Side-chain replacements in a minibinder against a Pararhizobium DUF982 domain-containing protein

The target is a DUF982 domain-containing protein from Pararhizobium.

Target sequence: MPQIHWQKPVKVASHEGEEHIIPGPAEALRSLDRWIRREGCFYERAKDRCHAALELGQPPEDARRAFIVAALDMDVPCARRRL

Starting binder sequence: DDDGVWIRGQTELNPEGVPVLSVQVRSEELARRLFALFEEAKEHGLMARHAGRLNRVEVYAPDLSPEEYEEYLEIIVERMADVLASA

The two are predicted to dock like this:
């Protein structure tokens, strides 16, 4: 079965200096699970959007954007949504 | 030759204890677009630096409270993602 792939991949350089090429939401989930920092609202949102693309037929490009946000959000909490 | 966007992002404290969001990309044009995104934001206390040789943009807010910084940074990260996702 073909994998769900984004129109363009995302390439993420980790703090360890390794580059990972992420062509779609399944690969993004595997990448997120290997990150040193695995917490925060943007991290969780990226996981949720990738699952939604794979399991609920939501647009895969929404997951791509959410993954990009998570890749930028190393220490930025979602303070306005503390509950 | 590379399809898609390359990103290296992190937030660190500078020696003065101010949080700095640093984003590095591989496209000089993309780095300029990210930098241009913040030039109009300096009236809100956000500052940006462009290390053009490294295609790196740094964003920080030395005069904001931690709560204000977090609020504006969340907005900025979303806008940066819009720029990066278009690539």
């Amino acid at each position: 079965m073909p994998q769900i792939h984004w129109q363009k991949p995302v390439k993420v350089a980790s703090h360890e200096g390794e580059e990972h090429i992420i062509p779609g939401p399944a690969e993004a989930l595997r990448s997120l699970d290997r990150w040193i920092r695995r917490e925060g609202c943007f991290y969780e949102r990226a996981k949720d959007r990738c699952h939604a693309a794979l399991e609920l037929g939501q647009p895969p490009e929404d997951a791509r954007r959410a993954f990009i946000v998570a890749a930028l959000d190393m220490d930025v909490p979602c303070a306005r949504r503390r509950l | 030759d590379d399809d898609g966007v390359w990103i290296r992002g992190q937030t660190e404290l500078n020696p003065e204890g101010v949080p700095v969001l640093s984003v590095q990309v591989r496209s000089e044009e993309l780095a300029r677009r990210l930098f241009a995104l913040f030039e109009e934001a300096k009236e809100h206390g956000l500052m940006a630096r462009h290390a053009g040789r490294l295609n790196r943009v740094e964003v920080y807010a030395p005069d904001l409270s931690p709560e204000e910084y977090e609020e504006y940074l969340e907005i900025i990260v979303e806008r940066m993602a819009d720029v990066l996702a278009s690539a």

Every structure and binding outcome described here is computed, and none has been measured.

The first design, Asp2Pro+Tyr60Thr, is predicted to diminish binding sharply relative to the starting binder. Asp2, in the binder's opening loop, forms a salt bridge with target Lys11, whereas the uncharged proline only grazes that lysine. Binder Arg26 also ends up near Lys11, bringing like charges together. Position 60, in the binder's fourth strand, has no lasting target contact with either side chain, so any effect there is presumably indirect. Neither replacement can be singled out, and both are dropped.

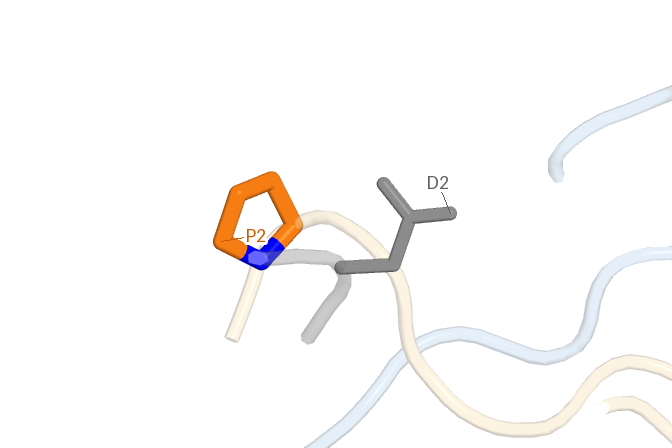
Asp2Pro, with the old binder overlaid on the new pose and no target residue near enough to draw; close-ups show old side chains in gray, new ones in orange and target residues in blue. These views use one predicted model apiece and draw its polar contacts as dashes; some don't hold up in repeat predictions, and the text doesn't count them.

Trp6Phe leaves predicted binding about the same. Position 6 lies in the binder's first strand, which pairs with a target strand, and either ring rests against target Lys11, Ala13 and Glu19. Neighboring binder Ile7 gains contact with target Leu72 but loses a backbone hydrogen bond to Ala13. The smaller ring appears to cover this surface adequately, but the starting binder remains the best design so far.

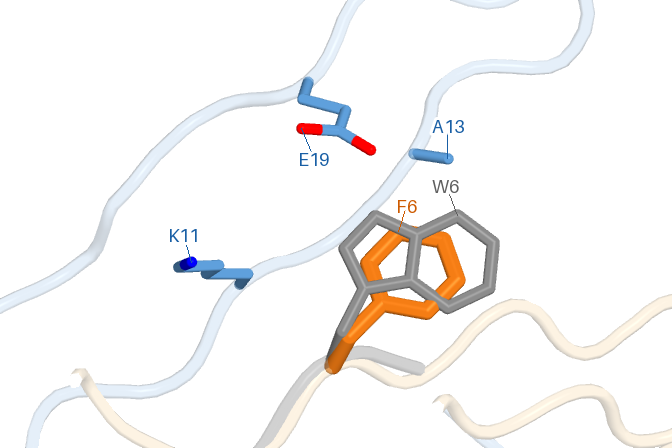
Trp6Phe with target Lys11, Ala13 and Glu19.

With Arg8Met+Glu70Ile, predicted binding is greatly diminished. Before the change, Arg8 in the binder's first strand lies against target Ala13, and Glu70 in its second helix touches target Ala79. The variant cannot be placed reliably on the target, so its contacts are unknown. Both replacements trade a charge for a hydrophobic group, which may suit these sites poorly, and neither is kept.

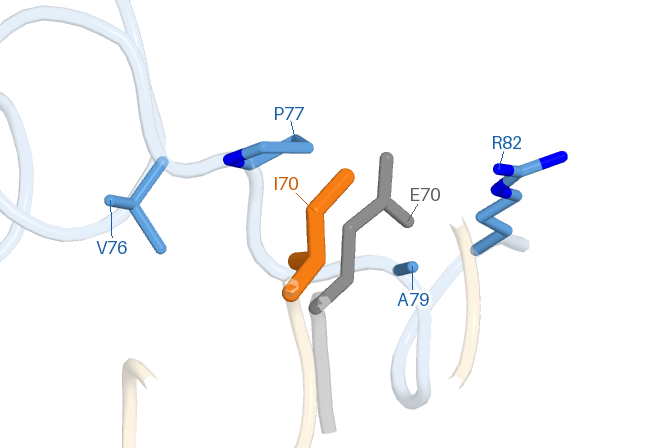
Glu70Ile overlaid on the earlier design's pose, with target Val76, Pro77, Ala79 and Arg82.

Glu70Met+Met80Tyr is also predicted to diminish binding severely. The binder again gives up the glutamate beside target Ala79, while Met80, a second-helix residue that only brushes target Leu72, becomes a rigid aromatic. No dependable binding arrangement emerges, and the pair is discarded. The loss of Glu70 is shared with the previous design, which casts suspicion on it, but the accompanying replacements could be responsible.

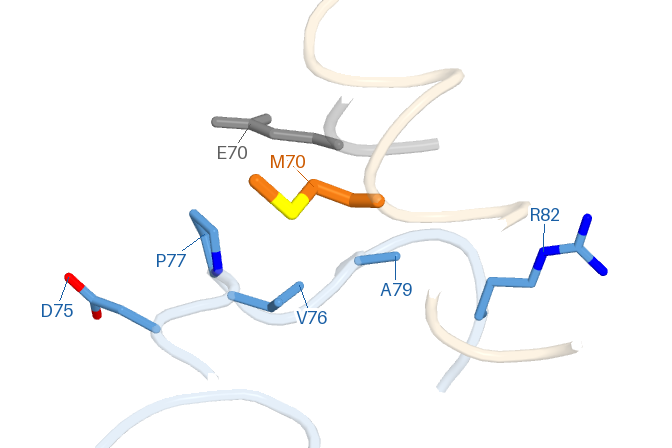
Glu70Met with target Asp75, Val76, Pro77, Ala79 and Arg82.

Glu74Pro is predicted to boost binding. Glu74, in the binder's second helix, touches target Phe42 and forms a salt bridge with Arg80. Proline gives up the bridge, keeps Phe42 and reaches target Val76, while binder Ala81 gains contact with target Val69. Although proline often disrupts helices, its compact nonpolar ring seems to suit this hydrophobic patch better than a carboxylate does. This becomes the best design so far.

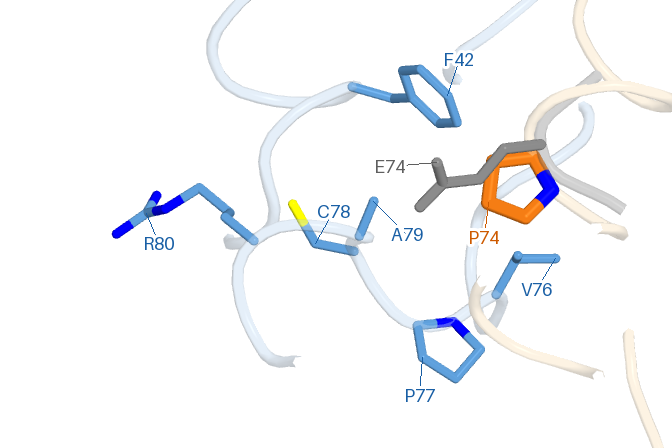
Glu74Pro with target Phe42, Val76, Pro77, Cys78, Ala79 and Arg80.

Added to that design, Val5Pro diminishes predicted binding. Val5, in the binder's first strand, makes backbone hydrogen bonds with target Pro9 and Lys11 and leans on Val10. Proline retains only the link to Lys11. It has no amide hydrogen to donate and fits extended strands less well than valine, which probably frays the pairing. Val5 stays.

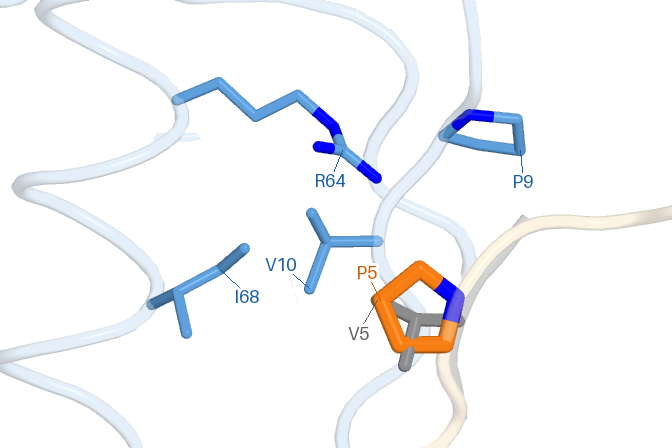
Val5Pro with target Pro9, Val10, Arg64 and Ile68.

For Ala81Thr, the prediction is greatly diminished binding. Ala81 faces target Arg65 and Val69 from the binder's second helix. Threonine keeps both and adds Ile68, and binder Ala87 gains a hydrogen bond to the backbone region of contact at target Lys8. However, binder Glu78 loses its backbone hydrogen bond to target Arg65, Trp6 leaves target Ala13, and Glu70 leaves target Pro77. A larger, branched side chain plausibly shifts a closely fitted helix, so touching more of the target need not help. Alanine is retained.

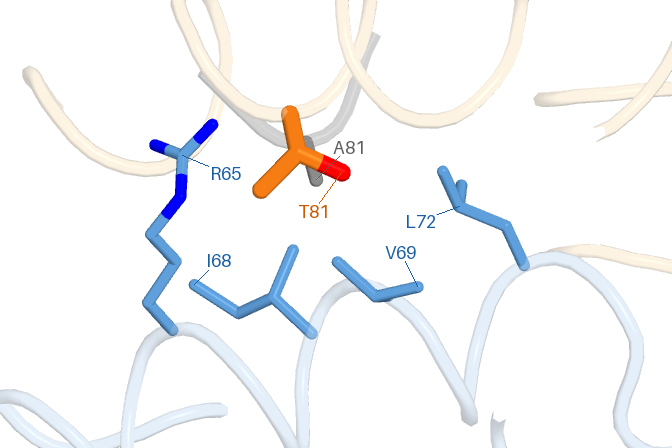
Ala81Thr with target Arg65, Ile68, Val69 and Leu72.

Ala81Gln, at the same position, is predicted to diminish binding steeply. The methyl group beside target Arg65 and Val69 gives way to a long polar side chain, and the model no longer settles on a trustworthy complex. Glutamine is unbranched near the backbone and favors helices, so limited room is a likelier common explanation than threonine's shape alone. This replacement is set aside too.

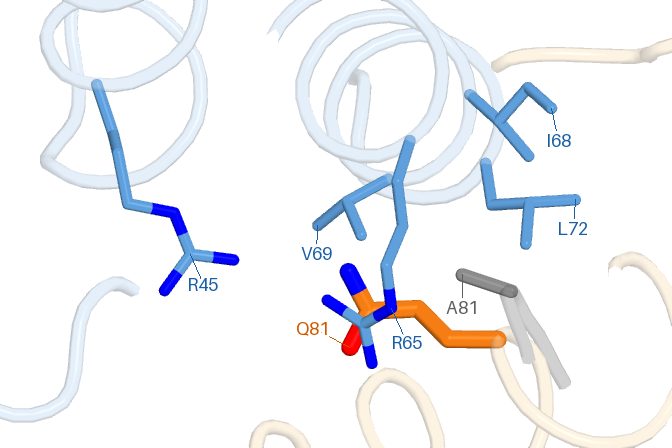
Ala81Gln overlaid on the earlier design's pose, with target Arg45, Arg65, Ile68, Val69 and Leu72.

Val5Met+Trp6Phe brings a large predicted drop in binding. Binder Met5 lacks valine's backbone bonds to target Pro9 and Lys11 and lies against Glu19 instead. Binder Phe6 only skims target Val10 through Ala13, losing tryptophan's close fit and its hydrogen bond to Glu19, and binder Ile7 and Arg8 lose their hold on Ala13. Since Trp6Phe alone was tolerated in the starting binder, methionine is the likelier cause. Like proline, it lacks the beta branching that favors a strand. Neither replacement is carried forward.

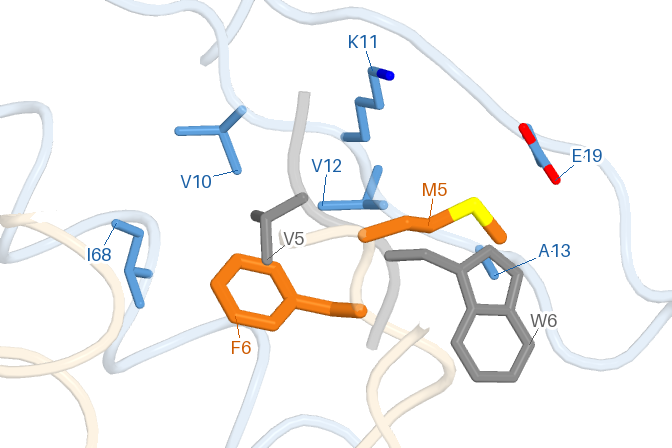
Val5Met+Trp6Phe, with the old binder overlaid on the new pose, beside target Val10, Lys11, Val12, Ala13, Glu19 and Ile68.

A predicted boost in binding follows from Gly9Ser. Gly9, in the binder's first strand, makes only glancing contact with target Ala71, whereas serine settles against target Leu72. Binder Ala81 meanwhile loses contact with target Arg65. A small side chain may fill space that glycine leaves empty, and may also steady the strand by limiting backbone flexibility. Ser9 joins Pro74 in the best design so far.

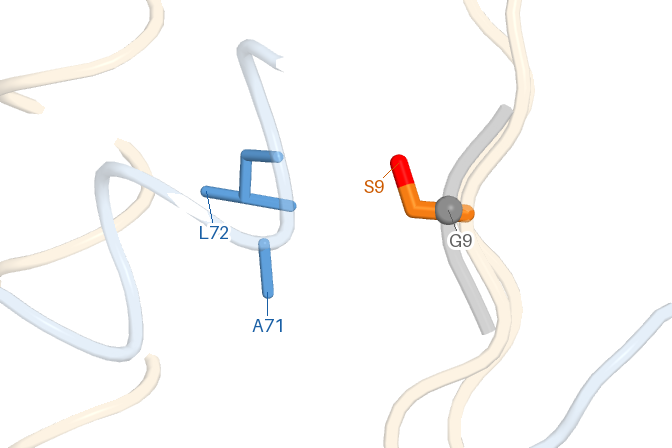
Gly9Ser with target Ala71 and Leu72.

Asp3Phe+Arg26Tyr is predicted to diminish binding substantially. Binder loop position 3 stays at the fringe of target Pro9 and Lys11 with either side chain. Arg26, in another binder loop, has a salt bridge with target Glu19, while tyrosine makes no persistent contact. Despite gains at binder Ser9 and Thr11, binder Val5, Trp6 and Arg8 lose interactions with target Val10, Ala13 and Ser14, respectively. The lost charges may loosen the strand pairing, though the two replacements cannot be separated. Both are dropped.

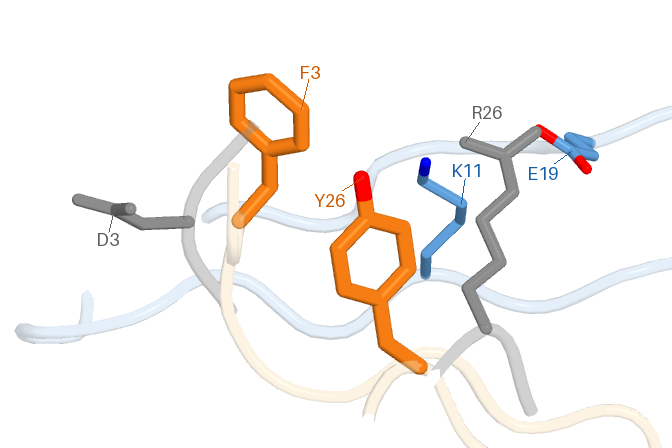
Asp3Phe+Arg26Tyr with target Lys11 and Glu19.

Asp3Glu+Val77Ile boosts predicted binding. Binder Glu3 keeps the negative charge and remains peripheral, lightly touching target Lys8, Pro9 and Lys11. In the binder's second helix, Val77 at this stage contacts only target Leu72, whereas isoleucine also reaches Phe42, Val69 and Asp73. Binder Ser9 gains a hydrogen bond to the backbone of target Leu72, and Pro74 loses contact with target Val76. Fuller filling of a largely hydrophobic patch is an attractive explanation, but Ile77 is not tested alone. Both replacements enter the best design so far.

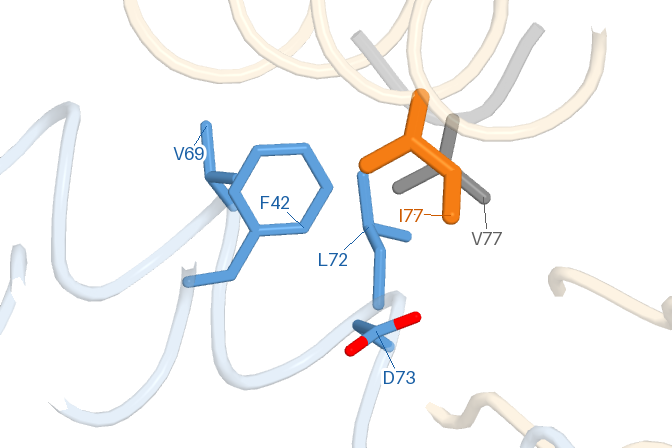
Val77Ile with target Phe42, Val69, Leu72 and Asp73.

Trp6Phe, tried on this new background, is predicted to leave binding essentially unchanged. The binder's phenylalanine still covers target Lys11, Ala13 and Glu19 but cannot supply the indole hydrogen bond to Glu19. Binder Arg8 gains contact with target His15, while Glu70 and Leu73 lose target Cys78 and Val76. Aromatic coverage seems to matter more here than the hydrogen bond. With no clear gain, Trp6 stays.

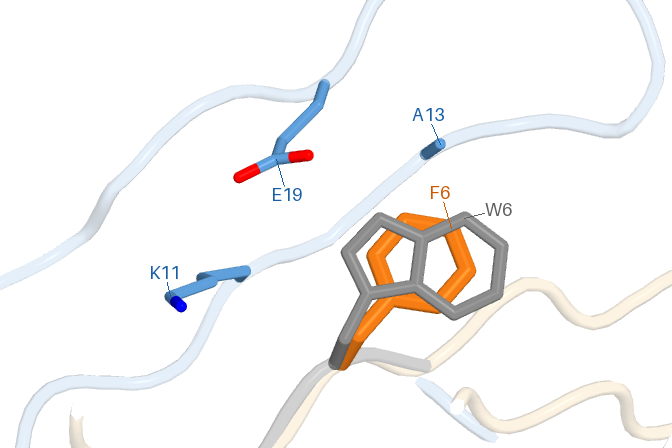
Trp6Phe with target Lys11, Ala13 and Glu19.

Binding is predicted to diminish drastically with Ala81Ile+Ala87Met. Beforehand, binder Ala81 touches target Val69, and the binder's terminal Ala87 makes a backbone hydrogen bond with target Arg64. The variant yields no credible docked arrangement and is not kept. Crowding at position 81 would agree with the threonine and glutamine results and suggest that even hydrophobic bulk is unwelcome, although Met87 may contribute.

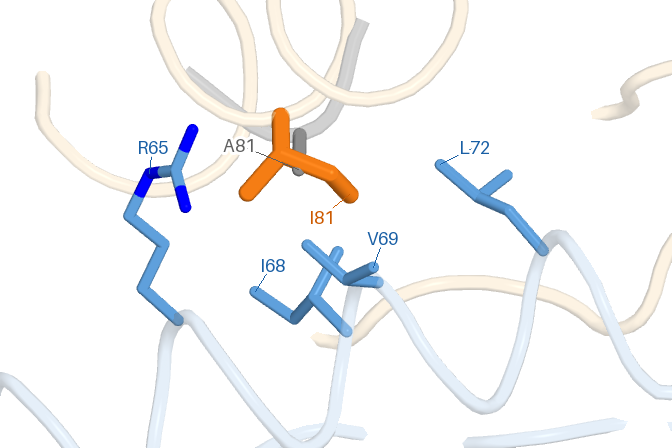
Ala81Ile overlaid on the earlier design's pose, with target Arg65, Ile68, Val69 and Leu72.

Asp2Pro+Thr11Arg makes little difference to predicted binding. Binder Asp2 now only grazes target Lys11, so proline has little to lose by making no regular contact. Thr11, in the binder's first strand, lies against target Asp75 and Pro77. Arginine keeps Asp75, gives up Pro77 and forms a salt bridge with target Asp73, while binder Glu70 loses target Cys78. These gains and losses may cancel, and the pair is not adopted.

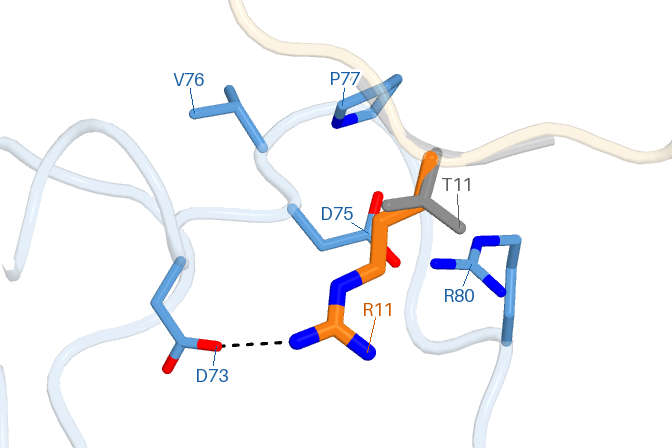
Thr11Arg with target Asp73, Asp75, Val76, Pro77 and Arg80.

With Gln10Arg, predicted binding holds roughly steady. Both side chains extend from the binder's first strand to rest against target His15, and the added charge finds no salt-bridge partner. Binder Glu70 again loses contact with target Cys78. The site appears to accept either long polar residue, and Gln10 is retained.

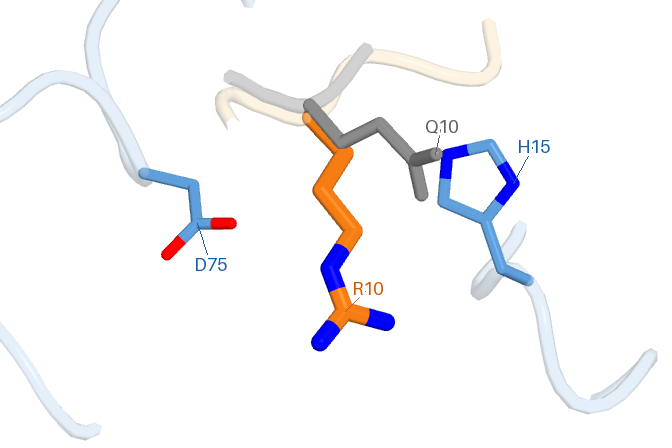
Gln10Arg with target His15 and Asp75.

The best design overall carries Asp3Glu+Gly9Ser+Glu74Pro+Val77Ile. Together these replacements are predicted to boost binding greatly over the starting binder, and the interface is modelled with confidence.

Final binder sequence: DDEGVWIRSQTELNPEGVPVLSVQVRSEELARRLFALFEEAKEHGLMARHAGRLNRVEVYAPDLSPEEYEEYLPIIIERMADVLASA

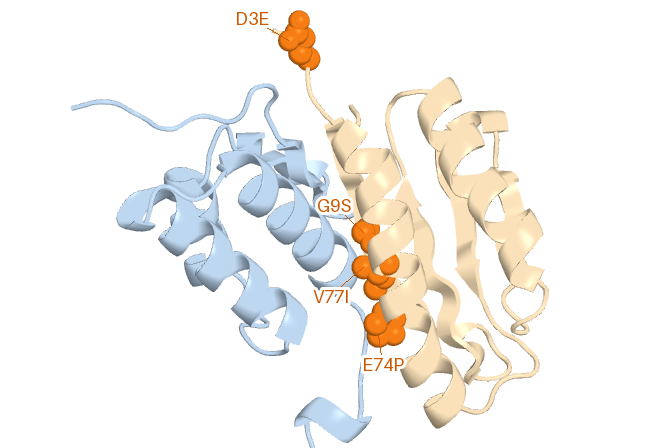
The final complex, with the target in pale blue, the binder in pale orange and the side chains that differ from the start as orange spheres.

The predictions favor a binder that pairs a strand with target Pro9 through Ala13 and lays a helix across target Phe42, Ile68, Val69 and Leu72. On the binder's strand, Val5 and Ile7 supply the backbone hydrogen bonds, with valine preferred to proline or methionine at position 5. Position 6 takes either tryptophan or phenylalanine, position 9 does better with serine than glycine beside target Leu72, and position 10 accepts glutamine or arginine.

On the binder's helix, the predictions favor nonpolar side chains of well-matched size: proline at 74 against target Phe42, isoleucine at 77 (tested only alongside Glu3), and alanine at 81. Binder Val23 and Leu84, never varied, also cover target Leu72. Around this core, binder Glu70 pairs with target Arg80, Glu78 with Arg45 and Arg65, and Asp82 with Arg65, although the individual worth of these bridges is untested. The clearest things to avoid are enlarging binder position 81 and disturbing the strand pairing at position 5. Hydrophobic or aromatic replacements for binder Asp3, Arg8, Arg26 and Glu70 also fare poorly in the predictions, but only in combinations that leave the responsible position uncertain.